# A nanobody against a CBS domain-containing protein

An aspartate on a loop of the target, a CBS domain-containing protein from Chloroflexota, formed a salt bridge with the starting nanobody's CDR2, while CDR3 lay along a nearby strand. The structures and outcomes described here were all computed, and none was measured.

Target sequence: MKIKDCMKRNVYTVTPATSIAEAAKIFSEKHVGSLPVVNSQGKLVGMVQLRNLLEFVLPDFLKLLDDFDFVPDFGAIEQRVPSAEVLSRSVESIMGSPVSVSAESGLLRAFSLLHQHQIHDLSVVDGQGVLIGIVSRVDIGAAFLSGWNVTQGG

Starting nanobody: QVQLVESGGGLVQPGGSLRLSCAASGFTSSDVIMGWYRQAPGKQRELVARFFSDGSTYYADSVKGRFTISGDNAKNTVYLQMNSLKPEDTAVYYCNAIEYPGSGVRLMSDYWGQGTQVTVSS

Computed backbone of the complex, before any changes:
């Protein structure tokens, strides 16, 4: 089984010029954790993860703490909204590296990339770098486990 | 609502020519990549040629110099001129379109035609 057999072919995407406000709206409304960033030729140039947006509201000192379990909520900071200036910035200013995989890749190769980069989603690109899909850790895991034939013994 | 309508396939002798057409409709974006894939019996579908929204093109090595892709962005139509055809070009040829956002946030989707048979035999 290859990535092409378990990837999603309908993908919400943004452009480098898309505003942070627009990206935030999609994360909230479509319940996705990542948005591939594509240029006018459809080539993958970056990824925006939900955590990239949430970092605007987290105090910097909390990023150094190992354990948030003792804090039931952060009070007024949970109601904080970034300024209009921040919300108008482009996703290019916050996007991460365009980590991707081929549709012909094996499942374990793709899983290793997710683990190595500590990410939950991979963009799937063709030989010209054109975005053709997205695959999650769950998509890969479920496809891999389906090959164990554990449901047919019953 | 997106529709791809293919035409131009058929039977041809080695060395002959065919011209495939694919007309697409229903796109909501001007950033559409159109192209042709082919699938020979017992083989995986492979990319043959691609026409980008900026007019640039791509060709698989096996068809470079023999095939020419062209398009009319205003009509969302792509053509594949296939010259110097060989028996190994025998396959079902599929039109493909990938719609990308031109601006803002949009759902990327890919679309496929029904396929048209190209047969090259003596």
């Amino acid at each position: 089984m290859k990535i092409k057999d378990c990837m999603k072919r309908n993908v919400y995407t943004v452009t480098p010029a898309t505003s942070i406000a627009e990206a935030a709206k999609i994360f909230s409304e479509k319940h996705v954790g990542s948005l591939p960033v594509v240029n006018s030729q459809g080539k993958l140039v970056g990824m925006v993860q939900l955590r990239n947006l949430l970092e605007f509201v987290l105090p910097d000192f909390l990023k150094l703490l190992d354990d948030f379990d003792f804090v039931p909520d952060f009070g007024a900071i949970e109601q904080r909204v970034p300024s209009a200036e921040v919300l108008s910035r482009s996703v290019e200013s916050i996007m991460g590296s365009p980590v991707s995989v081929s549709a012909e890749s094996g499942l374990l190769r793709a899983f290793s990339l997710l683990h190595q980069h500590q990410i939950h989603d991979l963009s799937v690109v063709d030989g010209q770098g054109v975005l053709i899909g997205i695959v999650s850790r769950v998509d890969i895991g479920a496809a891999f486990l389906s090959g164990w034939n554990v449901t047919q013994g019953g | 609502q997106v529709q791809l309508v293919e035409s131009g396939g058929g039977l041809v002798q080695p060395g002959g020519s065919l011209r495939l057409s694919c007309a697409a409709s229903g796109f909501t974006s001007s950033d559409v990549i159109m192209g042709w894939y082919r699938q020979a019996p017992g083989k995986q579908r492979e990319l043959v040629a691609r026409f980008f929204s900026d007019g640039s093109t791509y060709y698989a090595d096996s068809v470079k110099g023999r095939f020419t892709i062209s398009g009319d962005n205003a009509k969302n139509t792509v053509y594949l001129q296939m010259n110097s055809l060989k028996p190994e070009d025998t396959a079902v040829y599929y039109c493909n379109a990938i719609e990308y956002p031109g601006s803002g946030v949009r759902l990327m989707s890919d679309y496929w035609g029904q396929g048209t048979q190209v047969t090259v035999s003596s």

Numbering is sequential along each chain and follows no antibody scheme. In each round, a script made replacements in the best design so far, called the reference.

## Round 1

With tyrosine in place of Phe52 and asparagine in place of Asp110, the nanobody was predicted to bind more tightly, and it became the reference. In CDR2, Phe52 had packed against target Gln41 and Val130; tyrosine kept only Gln41. In CDR3, Asn110 gave up the aspartate's salt bridge to target Arg9 but hydrogen-bonded to the backbones of Arg9 and Ile132.

Elsewhere, the binder's Tyr37 and Tyr58 gained hydrogen bonds to target Asp126 and Gln128, respectively, and its Gln44 met target Glu104, while its Tyr100 lost a bond to the Leu131 backbone. The new bonds may have outweighed the losses, though neither replacement can be credited alone.

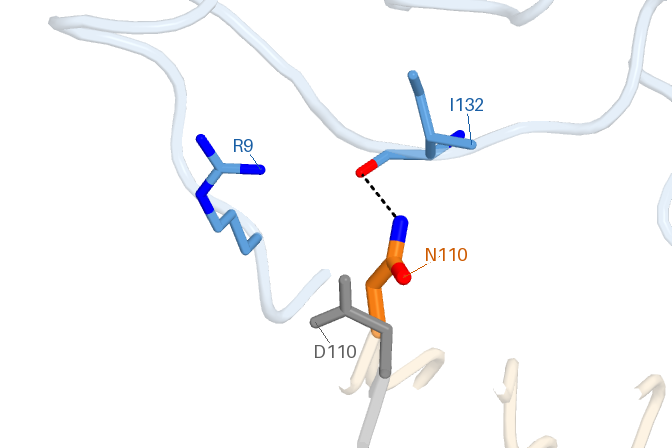
Asparagine in place of Asp110 near target Arg9 and Ile132, with the old side chain gray, the new one orange and target residues blue. Here and below, any dashes link polar atoms that lie close in one sampled model; the text follows the consensus of the predictions, so the two can differ.

## Round 2

Lysine in place of Arg106 and aspartate in place of Ser109 weakened predicted binding. Arg106 had held target Thr13 through backbone hydrogen bonds, and Ser109 had bonded to target Asn10. The variant could not be placed reliably, so its contacts were unknown. Since lysine kept the positive charge, arginine's shape may have mattered, or the new acid may have been unwelcome.

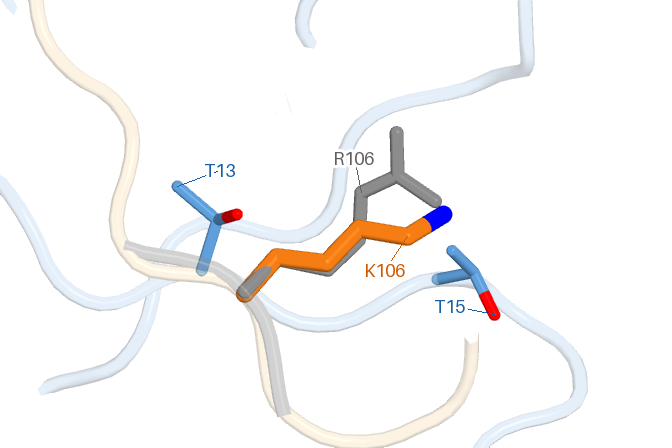
Lysine in place of Arg106, with target Thr13 and Thr15.

## Round 3

A variant with proline in place of Tyr52 and histidine in place of Arg106 was predicted to bind more weakly. No dependable complex emerged to show what became of the contacts with target Gln41 and Thr13. Proline restricts the backbone and lacks an amide hydrogen, so it may have distorted CDR2.

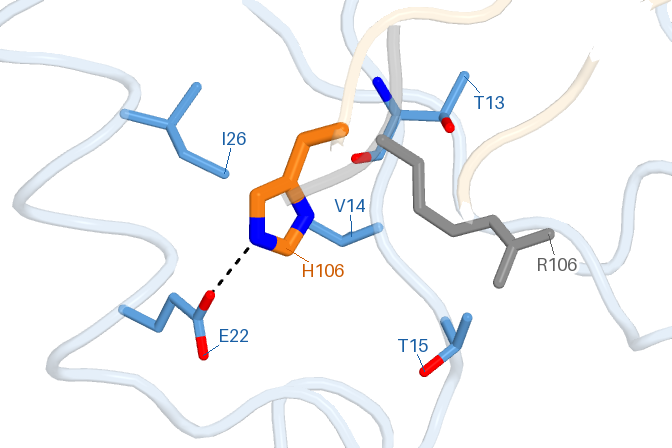
Histidine in place of Arg106, with target Thr13, Val14, Thr15, Glu22 and Ile26.

## Round 4

Alanine in place of Ser53, together with serine in place of Arg106, gave weaker predicted binding. Ser53 had only grazed target Ser40, and alanine made no lasting contact. Ser106 kept the backbone bonds to target Thr13, and the binder's Tyr100 regained its bond to Leu131. The contacts therefore did not explain the decline, although they showed that the Thr13 pairing could form without arginine.

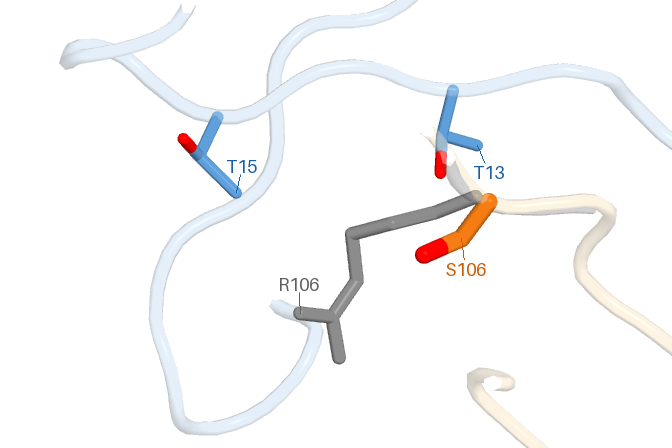
Serine in place of Arg106, with target Thr13 and Thr15.

## Round 5

Predicted binding was much weaker with tyrosine in place of Arg50 and phenylalanine in place of Ile98. Arg50 had supplied the salt bridge to target Asp126 and packed against Val130, while Ile98 had brushed target Val130, Leu131 and Ile132. The new arrangement was uncertain, but tyrosine cannot supply a positive charge, and phenylalanine may have crowded the hydrophobic patch.

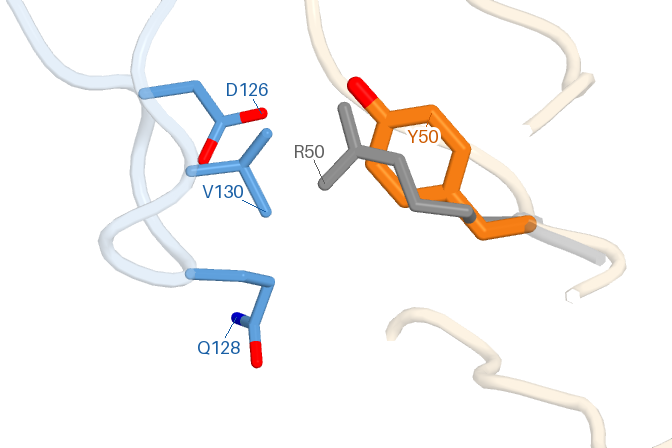
Tyrosine in place of Arg50, laid onto the reference's pose, with target Asp126, Gln128 and Val130.

## Round 6

Valine in place of Leu107 and phenylalanine in place of Met108 produced a design predicted to bind far more weakly. Leu107 had rested on target Asn10, Val11 and Tyr12. Met108 had paired with the Val11 backbone and packed against Val11, Leu131 and Ile132. The variant found no convincing placement. Both new residues were hydrophobic, which suggested that shape also counted: valine is shorter than leucine, and phenylalanine stiffer than methionine.

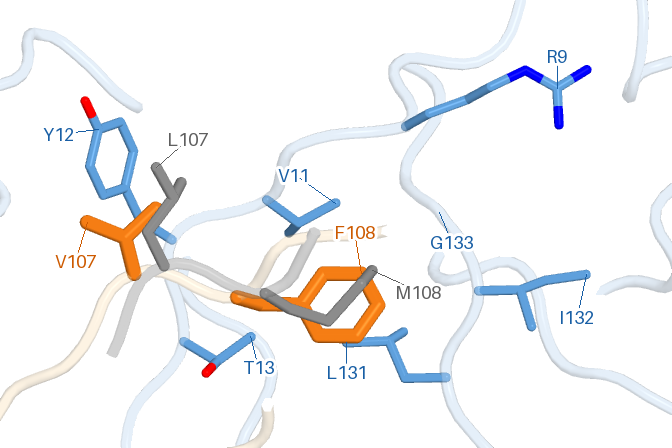
Phenylalanine in place of Met108 and valine in place of Leu107, with target Val11, Tyr12, Leu131 and Ile132.

## Round 7

Given phenylalanine in place of Tyr58 and lysine in place of Ile98, the nanobody was expected to bind more weakly. Tyr58 had both packed against and hydrogen-bonded to target Gln128, and phenylalanine lacks its hydroxyl. Lysine brought a charge to a position bordering hydrophobic target residues. Either could have hurt, and the complex was too uncertain to tell.

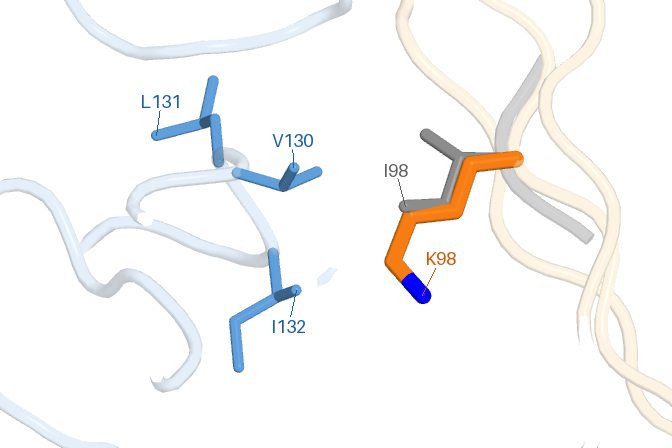
Lysine in place of Ile98, with target Val130, Leu131 and Ile132.

## Round 8

Threonine in place of Ile98 and tyrosine in place of Gly104 made predicted binding much weaker. Both original residues had touched the target only lightly, Gly104 near Thr13, Thr18 and Glu22, and the variant gave no trustworthy structure. Glycine may have allowed a turn or close approach that tyrosine could not, while threonine offered less hydrophobic surface than isoleucine.

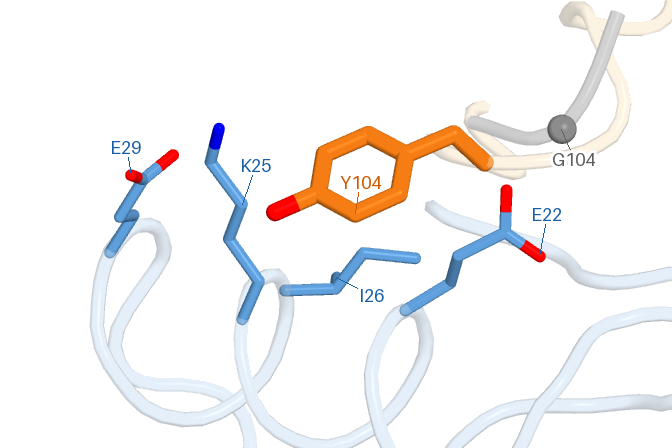
Tyrosine in place of Gly104, laid onto the reference's pose, with target Glu22, Lys25, Ile26 and Glu29.

## Round 9

The design with asparagine in place of Ile33 and arginine in place of Tyr52 was predicted to bind far more weakly. Ile33, in CDR1, had skimmed target Gln41 and Gly42, next to where Tyr52 packed. How the variant would sit remained unresolved. Making both positions strongly polar may have disturbed the packing around Gln41.

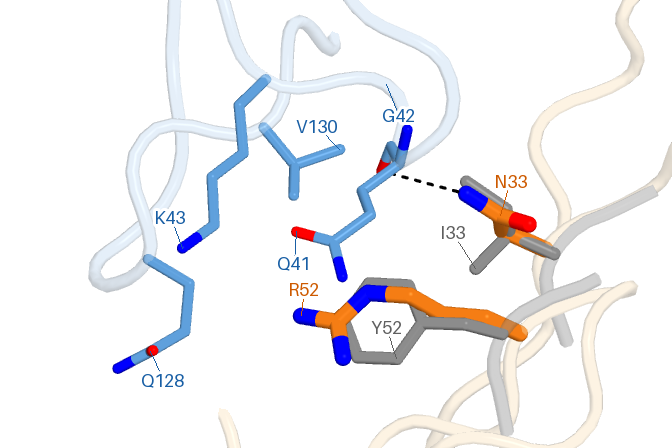
Arginine in place of Tyr52 and asparagine in place of Ile33, with target Gln41, Gly42, Lys43 and Val130.

## Round 10

Tryptophan in place of Tyr52, combined with asparagine in place of Met108, weakened predicted binding. The model could not settle on a binding mode. Asparagine is short and polar, a plausible mismatch for target Val11, Leu131 and Ile132, where methionine had packed, though the larger ring beside target Gln41 may also have contributed.

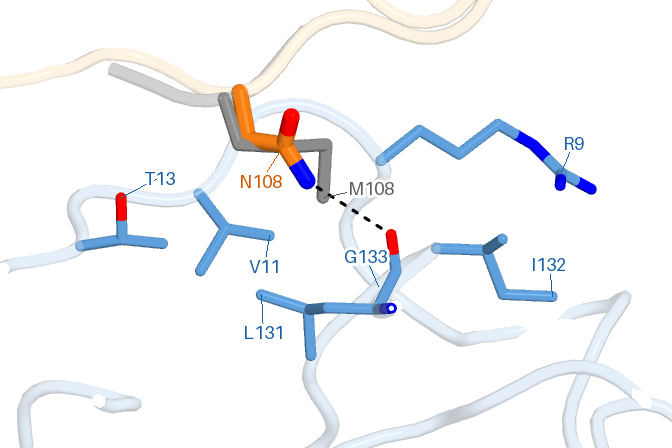
Asparagine in place of Met108, with target Val11, Leu131 and Ile132.

## Round 11

With methionine in place of Tyr52 and histidine in place of Tyr58, the computed binding was much weaker. These CDR2 tyrosines had rested on target Gln41 and Gln128, respectively, and no clear complex was obtained without them. Histidine can hydrogen-bond, but its shorter reach may have suited Gln128 poorly.

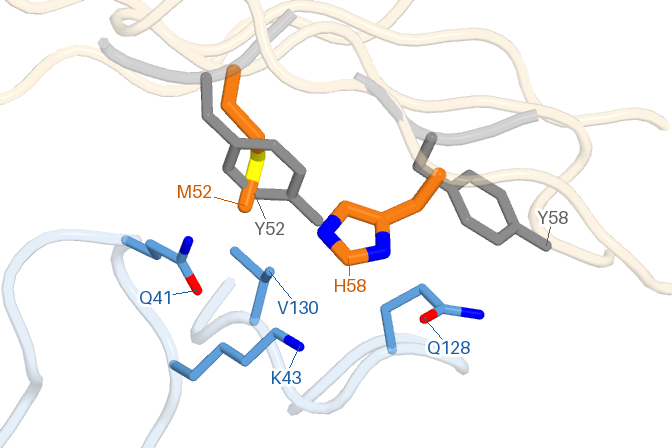
Methionine in place of Tyr52 and histidine in place of Tyr58, with target Gln41 and Gln128.

## Round 12

Leucine in place of Tyr58 and arginine in place of Asn110 led to a prediction of weaker binding. The variant's orientation was doubtful, leaving only chemical inference. Leucine could not reproduce the side-chain hydrogen bond to target Gln128, and arginine put a long cation near target Arg9, where the compact asparagine had bonded to the backbone.

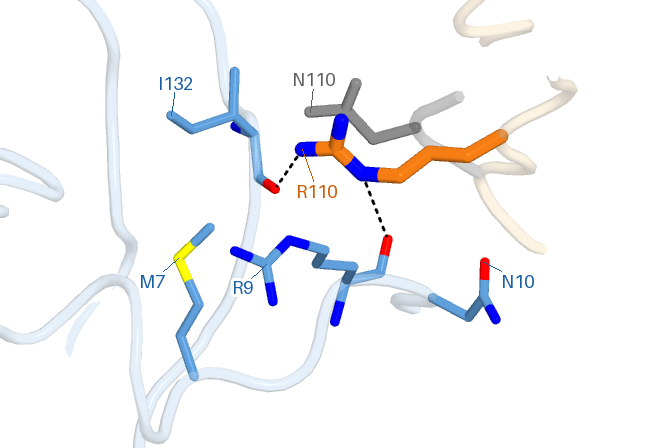
Arginine in place of Asn110, with target Met7, Arg9, Asn10 and Ile132.

## Round 13

A nanobody carrying aspartate in place of Tyr52 and phenylalanine in place of Arg106 was predicted to bind more weakly. The earlier contacts with target Gln41 and Thr13 could not be followed into a reliable structure. Every replacement of Arg106 had now accompanied a decline, hinting at a role for its side chain, though always alongside another change.

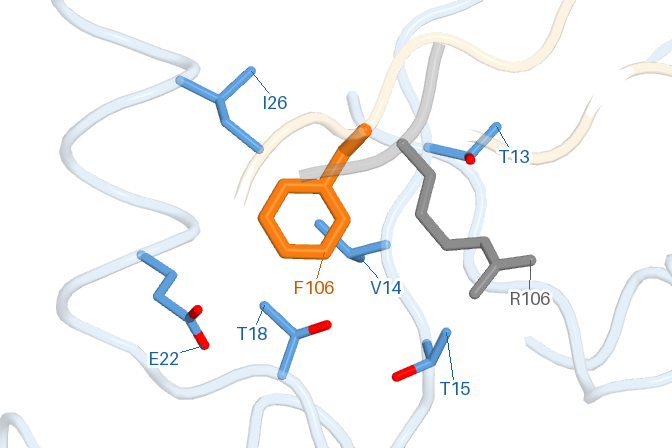
Phenylalanine in place of Arg106, with target Thr13, Thr15, Glu22 and Ile26.

## Round 14

Serine in place of Asp54 and glutamine in place of Tyr58 left the design predicted to bind much more weakly. Asp54 had hydrogen-bonded to target Gln41, and Tyr58 to Gln128. Both replacements could still form hydrogen bonds, yet the variant lacked a well-defined position on the target. Polarity alone was apparently insufficient.

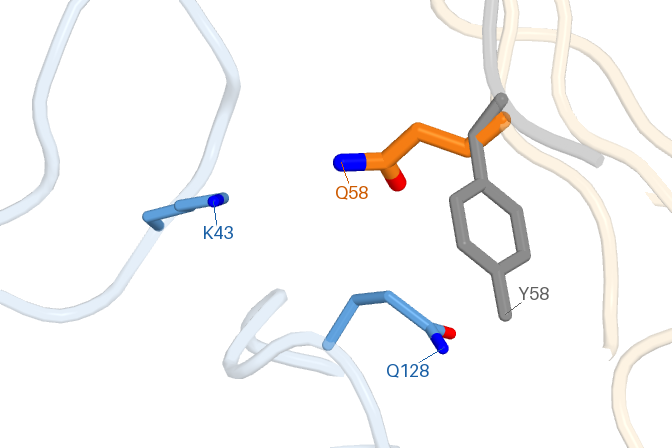
Glutamine in place of Tyr58, with target Lys43 and Gln128.

## Round 15

With serine in place of Tyr52 and glutamine in place of Ser109, predicted binding was about the same, and the reference stayed. Ser52 made no persistent contact, and Gln109 only brushed target Arg9 and Asn10, without the earlier hydrogen bond. Neither old contact seemed essential, so the earlier declines involving position 52 probably reflected the particular replacements or their partners.

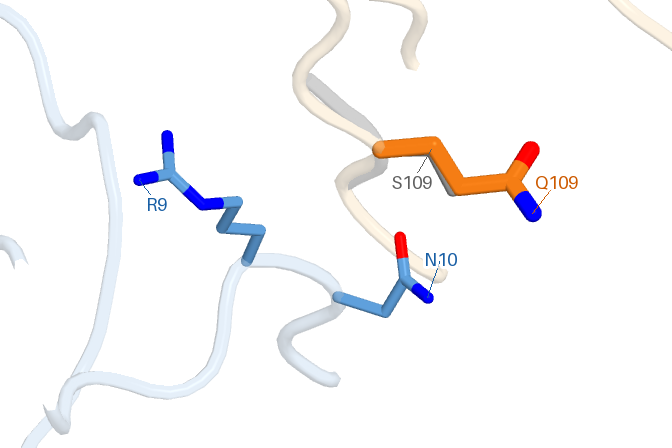
Glutamine in place of Ser109, with target Arg9 and Asn10.

## Round 16

Valine in place of Pro101 and threonine in place of Ser109 gave a design predicted to bind far more tightly, which became the reference. Neither residue at 101 made steady contact with the target, and Thr109 kept the hydrogen bond to target Asn10. The binder's Tyr100 gained firmer packing on target Val38, a small change for so large an effect. Valine and threonine both favor extended backbones and may have helped CDR3 lie along the target, but their contributions could not be separated.

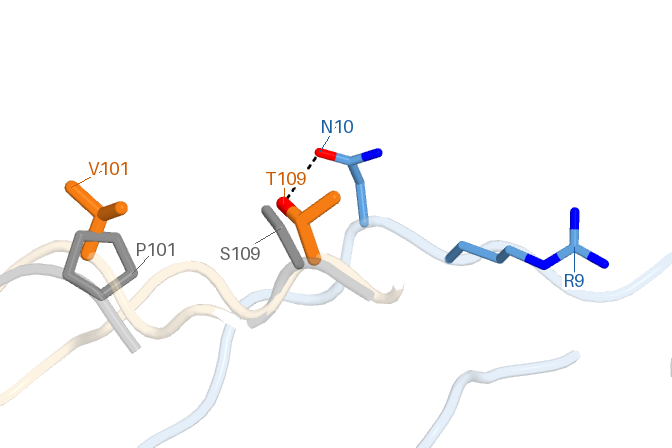
Threonine in place of Ser109 and valine in place of Pro101, with target Arg9 and Asn10.

## Round 17

The variant with serine in place of Tyr100 and aspartate in place of Leu107 was predicted to bind far more weakly. Tyr100 had covered target Thr13, Val38 and Gly42, whereas serine made no stable contact. Asp107 kept Tyr12 and hydrogen-bonded to Asn10 but lost leucine's packing on Asn10 and Val11. The binder's Met108 gained a backbone bond to Asn10, while Arg106 lost one to Thr13. The new polar contacts apparently could not repay the lost packing.

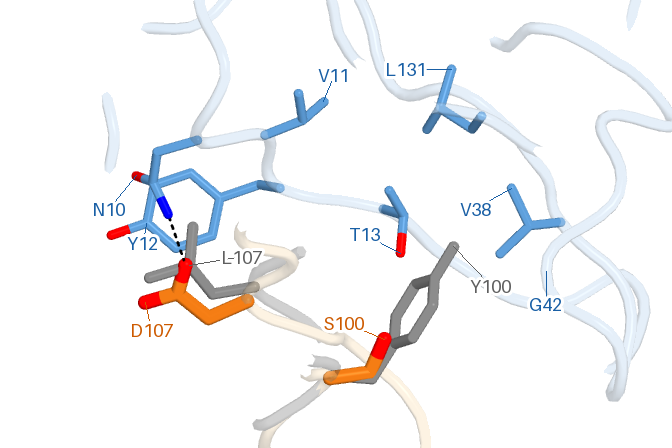
Aspartate in place of Leu107 and serine in place of Tyr100, with target Asn10, Val11, Tyr12, Thr13, Val38 and Gly42.

## Round 18

Lysine in place of Arg50 and arginine in place of Tyr100 weakened predicted binding. Lys50 preserved the salt bridge to target Asp126 and the packing on Val130. Arg100 traded tyrosine's packing for hydrogen bonds to the backbones of target Asn39 and Ser40. The binder's Tyr52 and Ile98 gained packing on Val130 and Ile132, respectively, but Tyr58 lost its bond to Gln128. Losing the ring at 100 was a plausible cause, though it was not isolated.

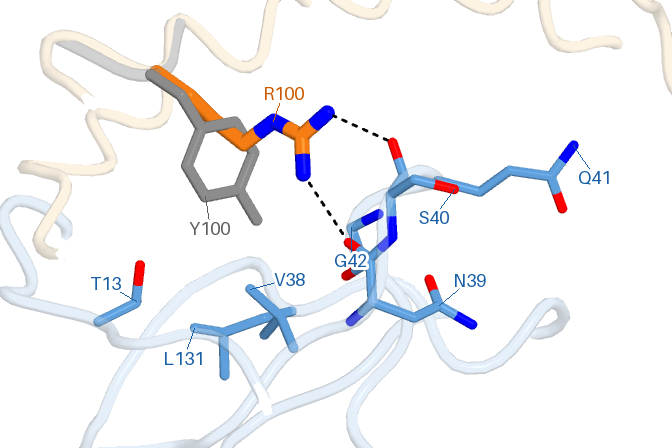
Arginine in place of Tyr100, with target Thr13, Val38, Asn39, Ser40 and Gly42.

## What this target wants from a binder

The best design was that of round 16, carrying Tyr52, Val101, Thr109 and Asn110. It had a confidently modelled interface and was predicted to bind far more tightly than the starting nanobody.

Final nanobody: QVQLVESGGGLVQPGGSLRLSCAASGFTSSDVIMGWYRQAPGKQRELVARFYSDGSTYYADSVKGRFTISGDNAKNTVYLQMNSLKPEDTAVYYCNAIEYVGSGVRLMTNYWGQGTQVTVSS

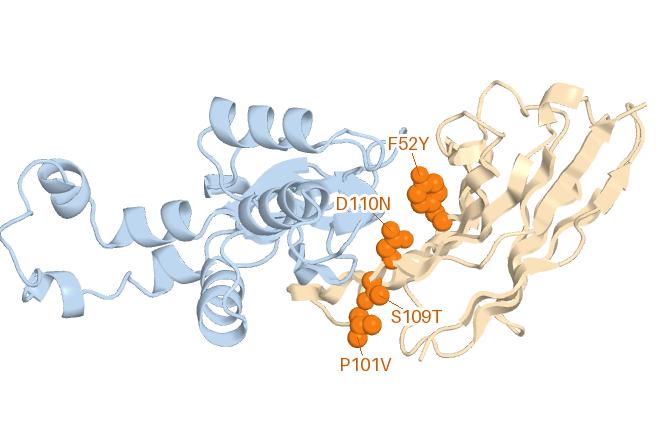
The final complex, with the target pale blue, the binder pale orange and side chains that differ from the start as orange spheres.

The predictions favored a CDR3 whose backbone at 106, 108 and 110 paired with target Thr13, Val11 and Arg9. Along it, they favored arginine at 106, leucine at 107 against Tyr12, and flexible, hydrophobic methionine at 108 against Val11, Leu131 and Ile132. Threonine at 109 and neutral asparagine at 110 supplied hydrogen bonds. Earlier in the loop, the preferred residues were isoleucine at 98, tyrosine at 100 over target Val38, valine at 101 and glycine at 104.

In CDR2, the models favored a positive charge at 50 facing target Asp126 and tyrosine at 58 against Gln128, while position 52 accepted serine in one pairing. They disfavored designs that traded hydrophobic packing for polar contacts, added bulk at 98 or 104, or removed Tyr58. Because every replacement came with a partner, these preferences remained inferences about individual positions.